# A helical minibinder on a Rieske domain-containing protein

The surface we are covering belongs to a Rieske domain-containing protein from Imperialibacter. It is a stretch of strands bearing tyrosines and aliphatic side chains, bordered by loops, and a 72-residue minibinder lays three helices across it.

Here is the target: MIAPIQIWNRVTYPTINSIFAVGLVDMILKKFSWHLWLLIFVLGWSACAPDPSCSDIYLPYVTASFYTVNDAGVETVESVQLDSLWADDADTLLYADTTLSIYGLYVNPEAASTTYHFCLNDTCNSVTFMYDRKEYLISPECGPRFRFQNLTTGFEGFYDSVIVNKPELTLLGEVNVKIYR

And here is the starting binder: NPPSEFQRMLDYPPPEEVLRNIAENTEAFREKYEEIGGDSEEGKAKKEELLKLHKAKLEMHIHKYKQAIKKQ

Every structure, and every verdict on whether binding rises, falls or holds, is computed rather than measured. Each trial mutates the incumbent, the best binder so far, and replaces it only if it comes out better.

## Helix 1 and the patch around target Tyr106

We begin with Phe6→Leu + Gln7→Gly, which seems, in the prediction, to hurt binding badly. The incumbent's Phe6 nestles among target residues including Ala87, Tyr106 and Pro109, while its Gln7 hydrogen-bonds to target Thr92 and the Asp91 backbone. The variant cannot be placed reliably on the target. A smaller side chain and a helix-loosening glycine could both contribute.

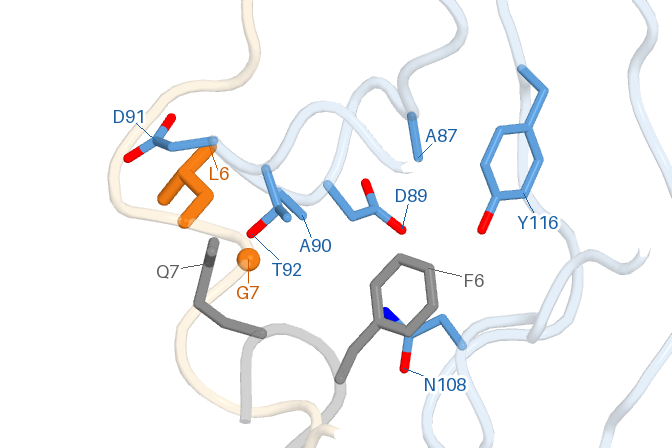
Phe6→Leu + Gln7→Gly laid onto the earlier pose near target Ala87, Asp91 and Thr92, with old side chains gray, new ones orange and target residues blue. Dashes in these pictures mark polar contacts in a single prediction; the text goes by what most predictions agree on, which may be fewer bonds.

What Glu5→Pro + Phe6→Lys does, basically, is sharply reduce predicted binding. Position 5 loses target Pro109, and the lysine only grazes the edge of the ring's former site. The binder shifts, and its Gln7 loses its hydrogen bonds. Both trials remove Phe6, which suggests an anchor, though neither changes it alone.

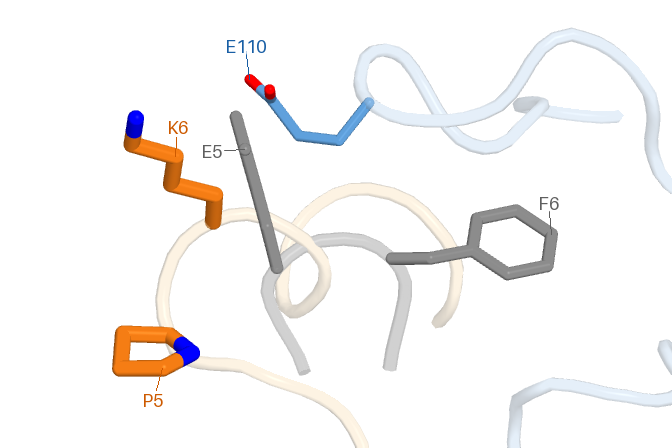
Glu5→Pro + Phe6→Lys near target Glu110, with the old binder laid onto the new pose.

## Helices 2 and 3, from target Gly173 to Tyr95

Next is Ala28→Glu + Lys64→Leu, and its computed consequence for complex formation is a gain. The glutamate keeps alanine's contact with target Leu172 and adds a hydrogen bond to the Gly173 backbone. The leucine gives up lysine's contacts with target Tyr61 and Gly104 and rests against Tyr95, a natural partner for a nonpolar side chain. Either could be responsible, and both enter the incumbent.

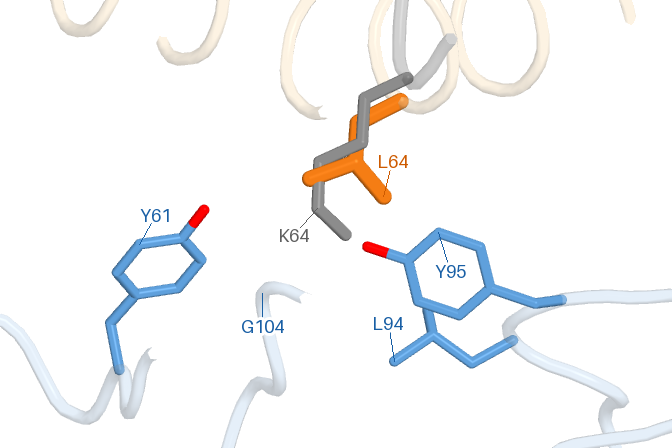
Lys64→Leu among target Tyr61, Leu94, Tyr95 and Gly104.

For Lys32→Arg + Leu64→Ile, predicted binding is steady. Arginine forms a salt bridge with target Glu174, where lysine only brushed Gly173, but isoleucine sits more loosely against Tyr95. The effects may cancel, or both may be small.

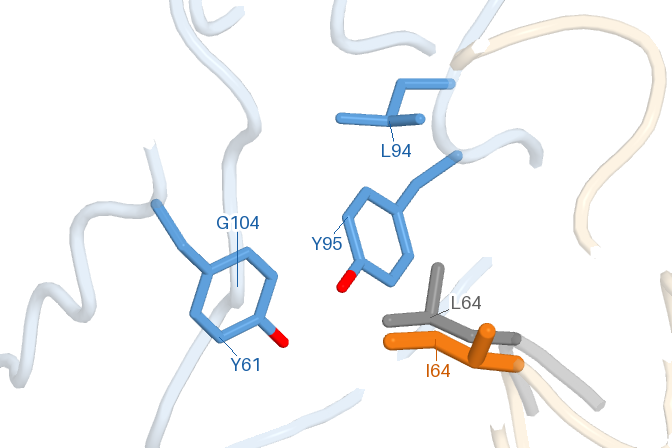
Leu64→Ile beside target Tyr61 and Tyr95.

## Target Thr92, Pro109 and the Leu171 loop

Leu10→Met + His61→Asn seems not to matter for modelled binding. Leucine touches target Thr92 and Tyr106, and the flexible methionine also reaches Ala90, Leu94 and Tyr116. Asparagine, like histidine, only skims the target's Tyr61. The wider contact brings no evident reward.

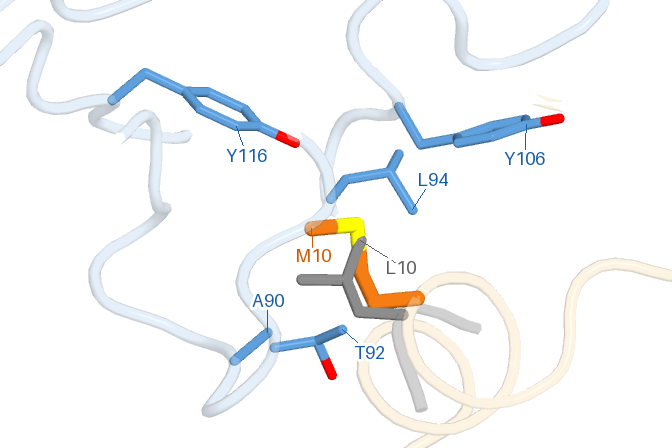
Leu10→Met among target Ala90, Thr92, Leu94, Tyr106 and Tyr116.

What Glu5→Ala + His61→Met does is leave predicted binding as it was. Alanine removes a negative charge near target Glu110 but also gives up packing on Pro109, perhaps an even trade. The methionine finds no lasting partner.

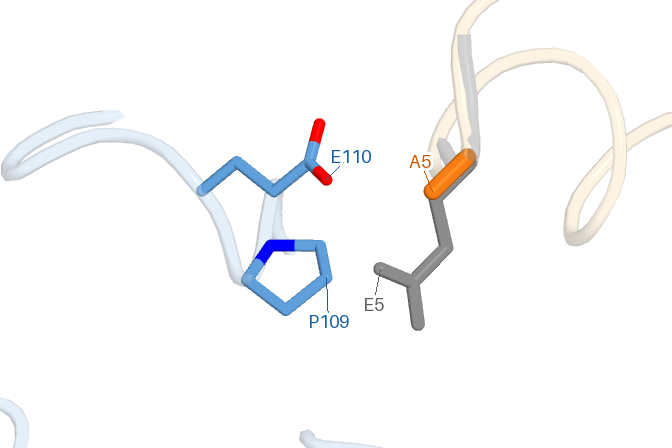
Glu5→Ala beside target Pro109 and Glu110.

With Leu10→Lys + Glu28→Phe, the computed consequence is a loss. Lysine keeps target Thr92 but leaves Tyr106. Phenylalanine lies against target Gly173 and Glu174, unable to make glutamate's hydrogen bond. The binder shifts and its Gln7 loses its hold. A charge in a largely nonpolar site is a plausible cause, but so is the new ring.

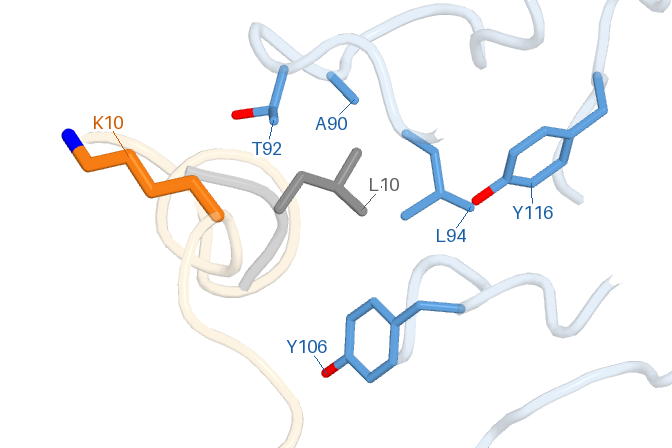
Leu10→Lys near target Thr92, Leu94 and Tyr106.

For Asn25→His + Lys57→Arg, predicted binding is lower. Histidine retains asparagine's hydrogen bond to the target's Leu171 backbone and adds contact with Leu172, while arginine retains lysine's bond to the Gly173 backbone. These contacts do not explain the drop.

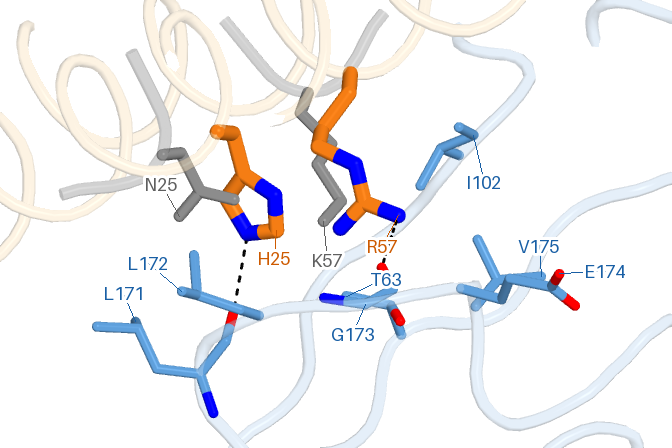
Asn25→His + Lys57→Arg beside target Leu171, Leu172 and Gly173.

Leu10→Ile appears to make no difference to modelled binding. Isoleucine keeps target Tyr106 and exchanges Thr92 for Ala90 and Leu94. Together with the methionine result, this suggests a site that accepts several nonpolar shapes.

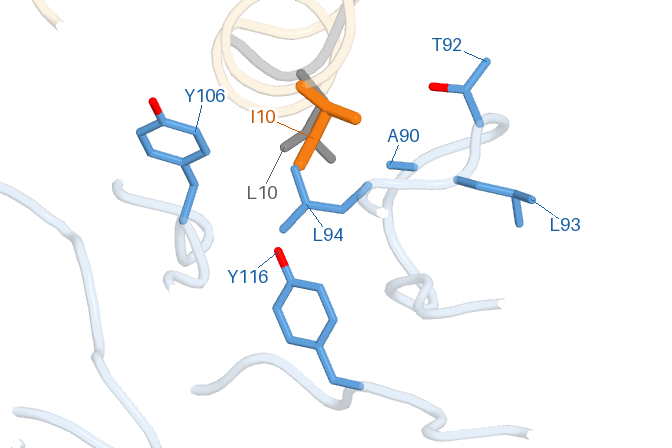
Leu10→Ile among target Ala90, Thr92, Leu94 and Tyr106.

What Asn25→His does on its own is reduce predicted binding. This time the hydrogen bond to target Leu171 is gone, and the ring hardly reaches Leu172. Histidine could therefore account for the earlier drop with Lys57→Arg. Since the bond survived there, an awkward fit of the ring is a likelier common cause than the missing bond.

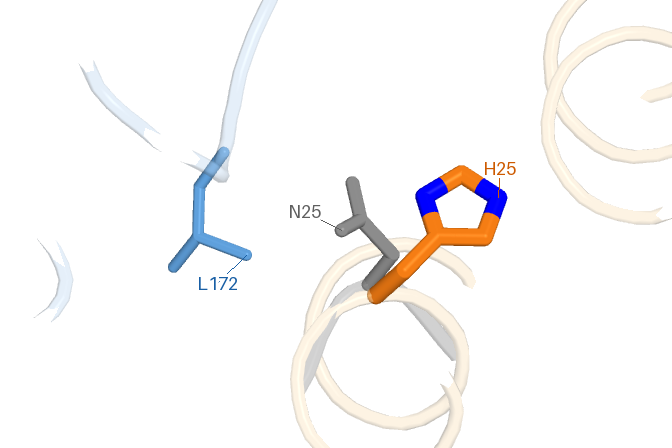
Asn25→His near target Leu172, with the old binder laid onto the new pose.

## Target Ile102 and the neighboring loops

Now Val18→Ile + Ala56→Leu, where the computed effect on complex formation is a gain. Alanine touches only target Ile102, whereas leucine spans Val77, Ser101 and Ile102. Isoleucine just brushes target Tyr106, where valine had no stable contact. Filling nonpolar space from position 56 is the more persuasive explanation, though it is not tested alone. Both mutations join the incumbent.

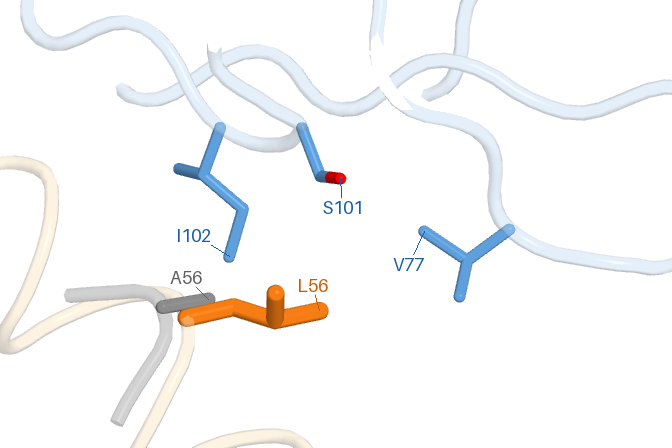
Ala56→Leu against target Val77, Ser101 and Ile102.

For Asn21→Glu + Leu53→Lys, predicted binding holds level. Glutamate keeps asparagine's contact with target Leu171 and adds a hydrogen bond to the target's Tyr61. Lysine replaces a loosely touching leucine and forms a salt bridge with target Glu174. The cost of stripping water from these charges may offset their new bonds.

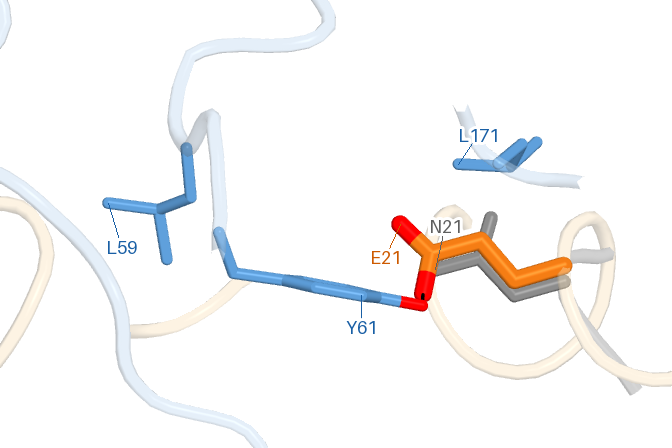
Asn21→Glu near target Leu59, Tyr61 and Leu171.

Arg20→Lys seems not to affect computed binding. Arginine lightly touches target Ser55, and lysine hydrogen-bonds to the Asp56 backbone instead. Either long, positive side chain apparently suits this loop.

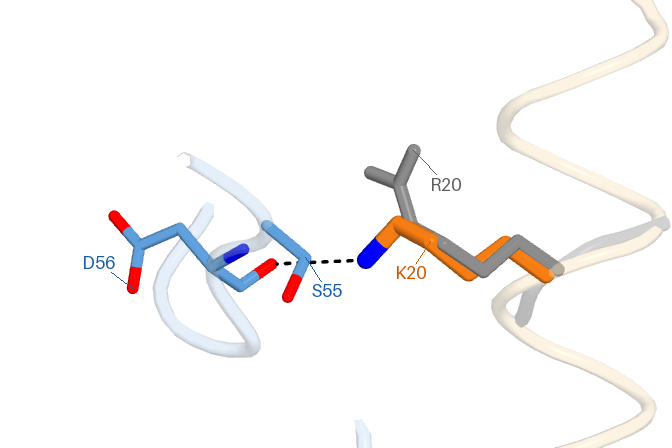
Arg20→Lys beside target Ser55 and Asp56.

## Around target Tyr106 and Leu171

What Leu10→Lys + Glu59→Ser does is cut predicted binding severely. In the incumbent, the leucine lies against target Thr92 and Tyr106, and the glutamate only grazes Leu100. The variant has no dependable bound arrangement. Lysine at 10 has now appeared in two losing pairs, which casts suspicion on it, although serine might also weaken helix 3.

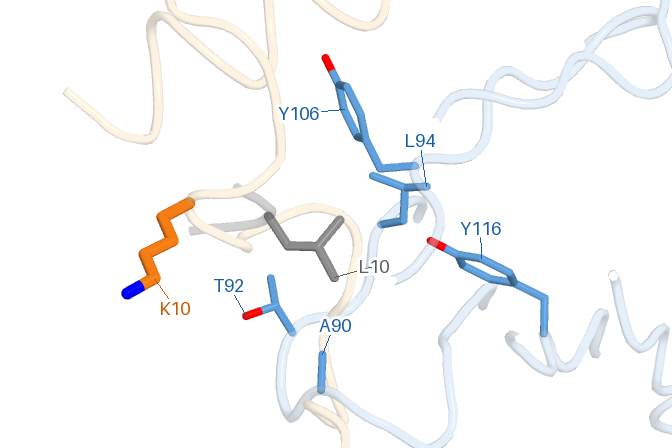
Leu10→Lys laid onto the earlier pose near target Thr92, Leu94 and Tyr106.

Met9→Ala + Lys32→Met makes no computed difference to complex formation. Alanine gives up methionine's contacts with target Tyr106 and Pro109 and touches Leu59 instead. Position 32 loses its faint contact with target Gly173. Neither original side chain looks essential.

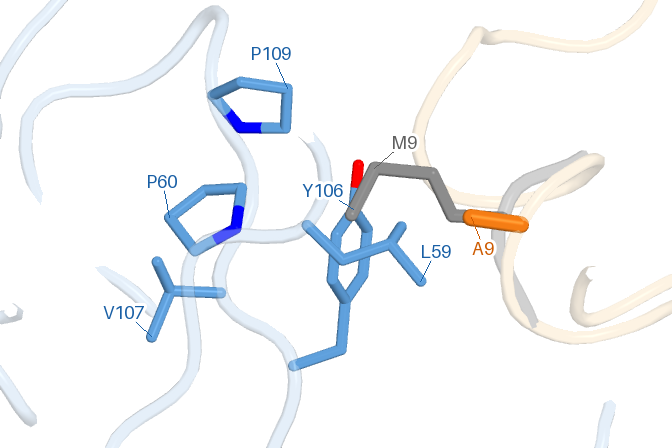
Met9→Ala near target Leu59, Tyr106 and Pro109.

For Glu24→Asp + Asn25→Ile, binding is expected to stay about the same. Aspartate settles against target Leu171, which glutamate only brushed, and isoleucine replaces asparagine's backbone hydrogen bond with packing on that same leucine. So the bond is dispensable here, consistent with histidine's trouble being one of fit.

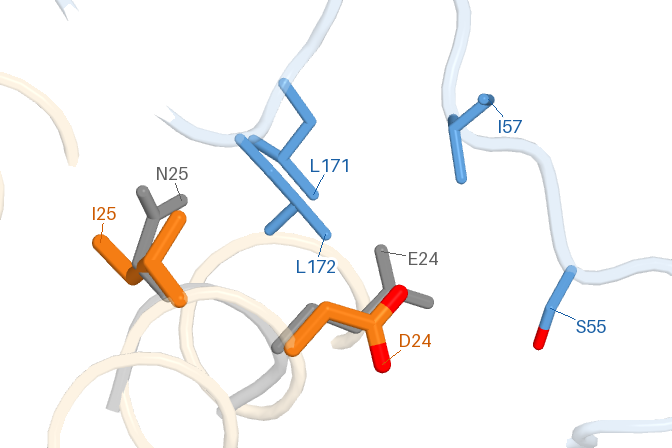
Glu24→Asp + Asn25→Ile near target Ile57, Leu171 and Leu172.

Lys57→Ile seems not to matter in the prediction. Lysine's hydrogen bond to the target's Gly173 backbone gives way to packing on that glycine, and the binder's Lys32 picks up a salt bridge with target Glu174. Other contacts can apparently stand in for this bond.

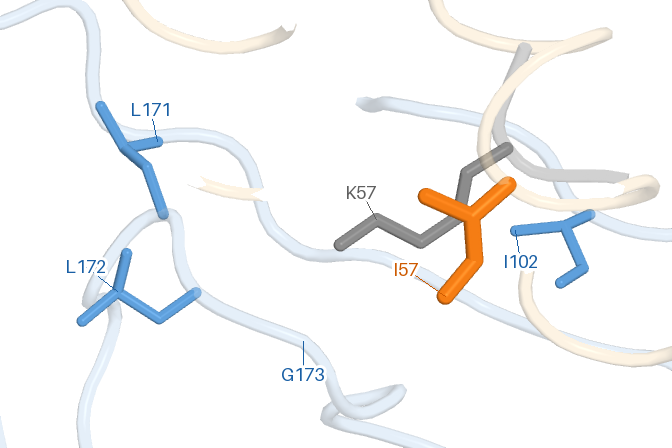
Lys57→Ile near target Ile102, Leu171 and Gly173.

What His61→Leu does, basically, is boost predicted binding, and it joins the incumbent. Histidine scarcely touches the target's Tyr61, whereas leucine packs against Leu171. The binder's Pro14 and Glu17 also gain target Leu59, and its Arg20 gains Ile57, while its Met9, Leu10 and Glu28 each lose a contact. This single mutation earns the credit, probably through a snug leucine-to-leucine fit that neither asparagine nor methionine made in the earlier pairs.

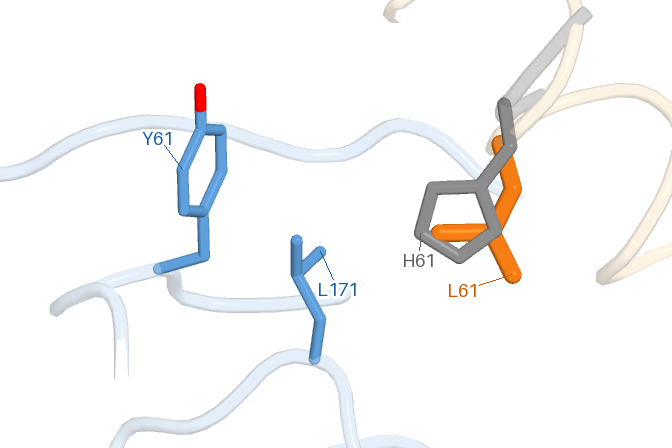
His61→Leu beside target Tyr61 and Leu171.

## What this target wants

The best design overall carries Val18→Ile + Ala28→Glu + Ala56→Leu + His61→Leu + Lys64→Leu. It is predicted to bind far better than the start, with a confidently modelled interface.

Here is its sequence: NPPSEFQRMLDYPPPEEILRNIAENTEEFREKYEEIGGDSEEGKAKKEELLKLHKLKLEMLIHLYKQAIKKQ

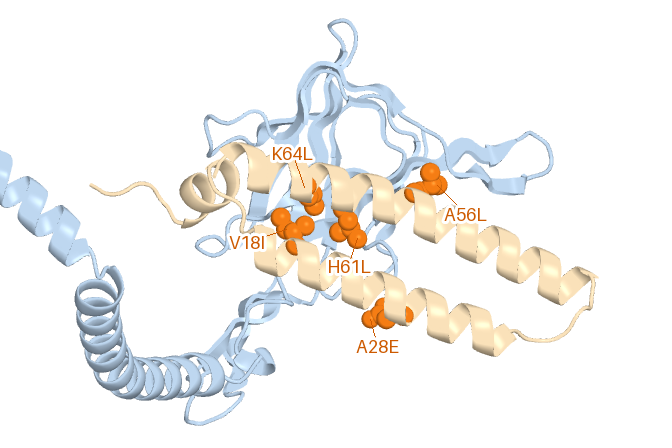
The final complex, with the target pale blue, the binder pale orange and side chains that differ from the start as orange spheres.

On helix 1, the predictions favor keeping aromatic Phe6 in the patch around target Tyr106 and Pro109, with Gln7 hydrogen-bonding to target Asp91 and Thr92. Binder position 10 accepts leucine, isoleucine or methionine.

On helix 3, they favor a nonpolar face: Leu56 against target Val77 and Ile102, the unmutated Met60 over target Ile102 to Gly104, Leu61 against target Leu171, and Leu64 near target Tyr61 and Tyr95. On helix 2, the favored design has Glu28 hydrogen-bonding to the target's Gly173 backbone. Of the retained mutations, only His61→Leu is shown to help by itself.

The predictions argue against histidine at binder position 25 and, on evidence from pairs, against replacing Phe6 or putting lysine at 10. Variants that add a salt bridge to target Glu174 bring no net gain. Above all, the predictions favor well-fitted nonpolar side chains on helix 3, with the helix 1 anchor left intact.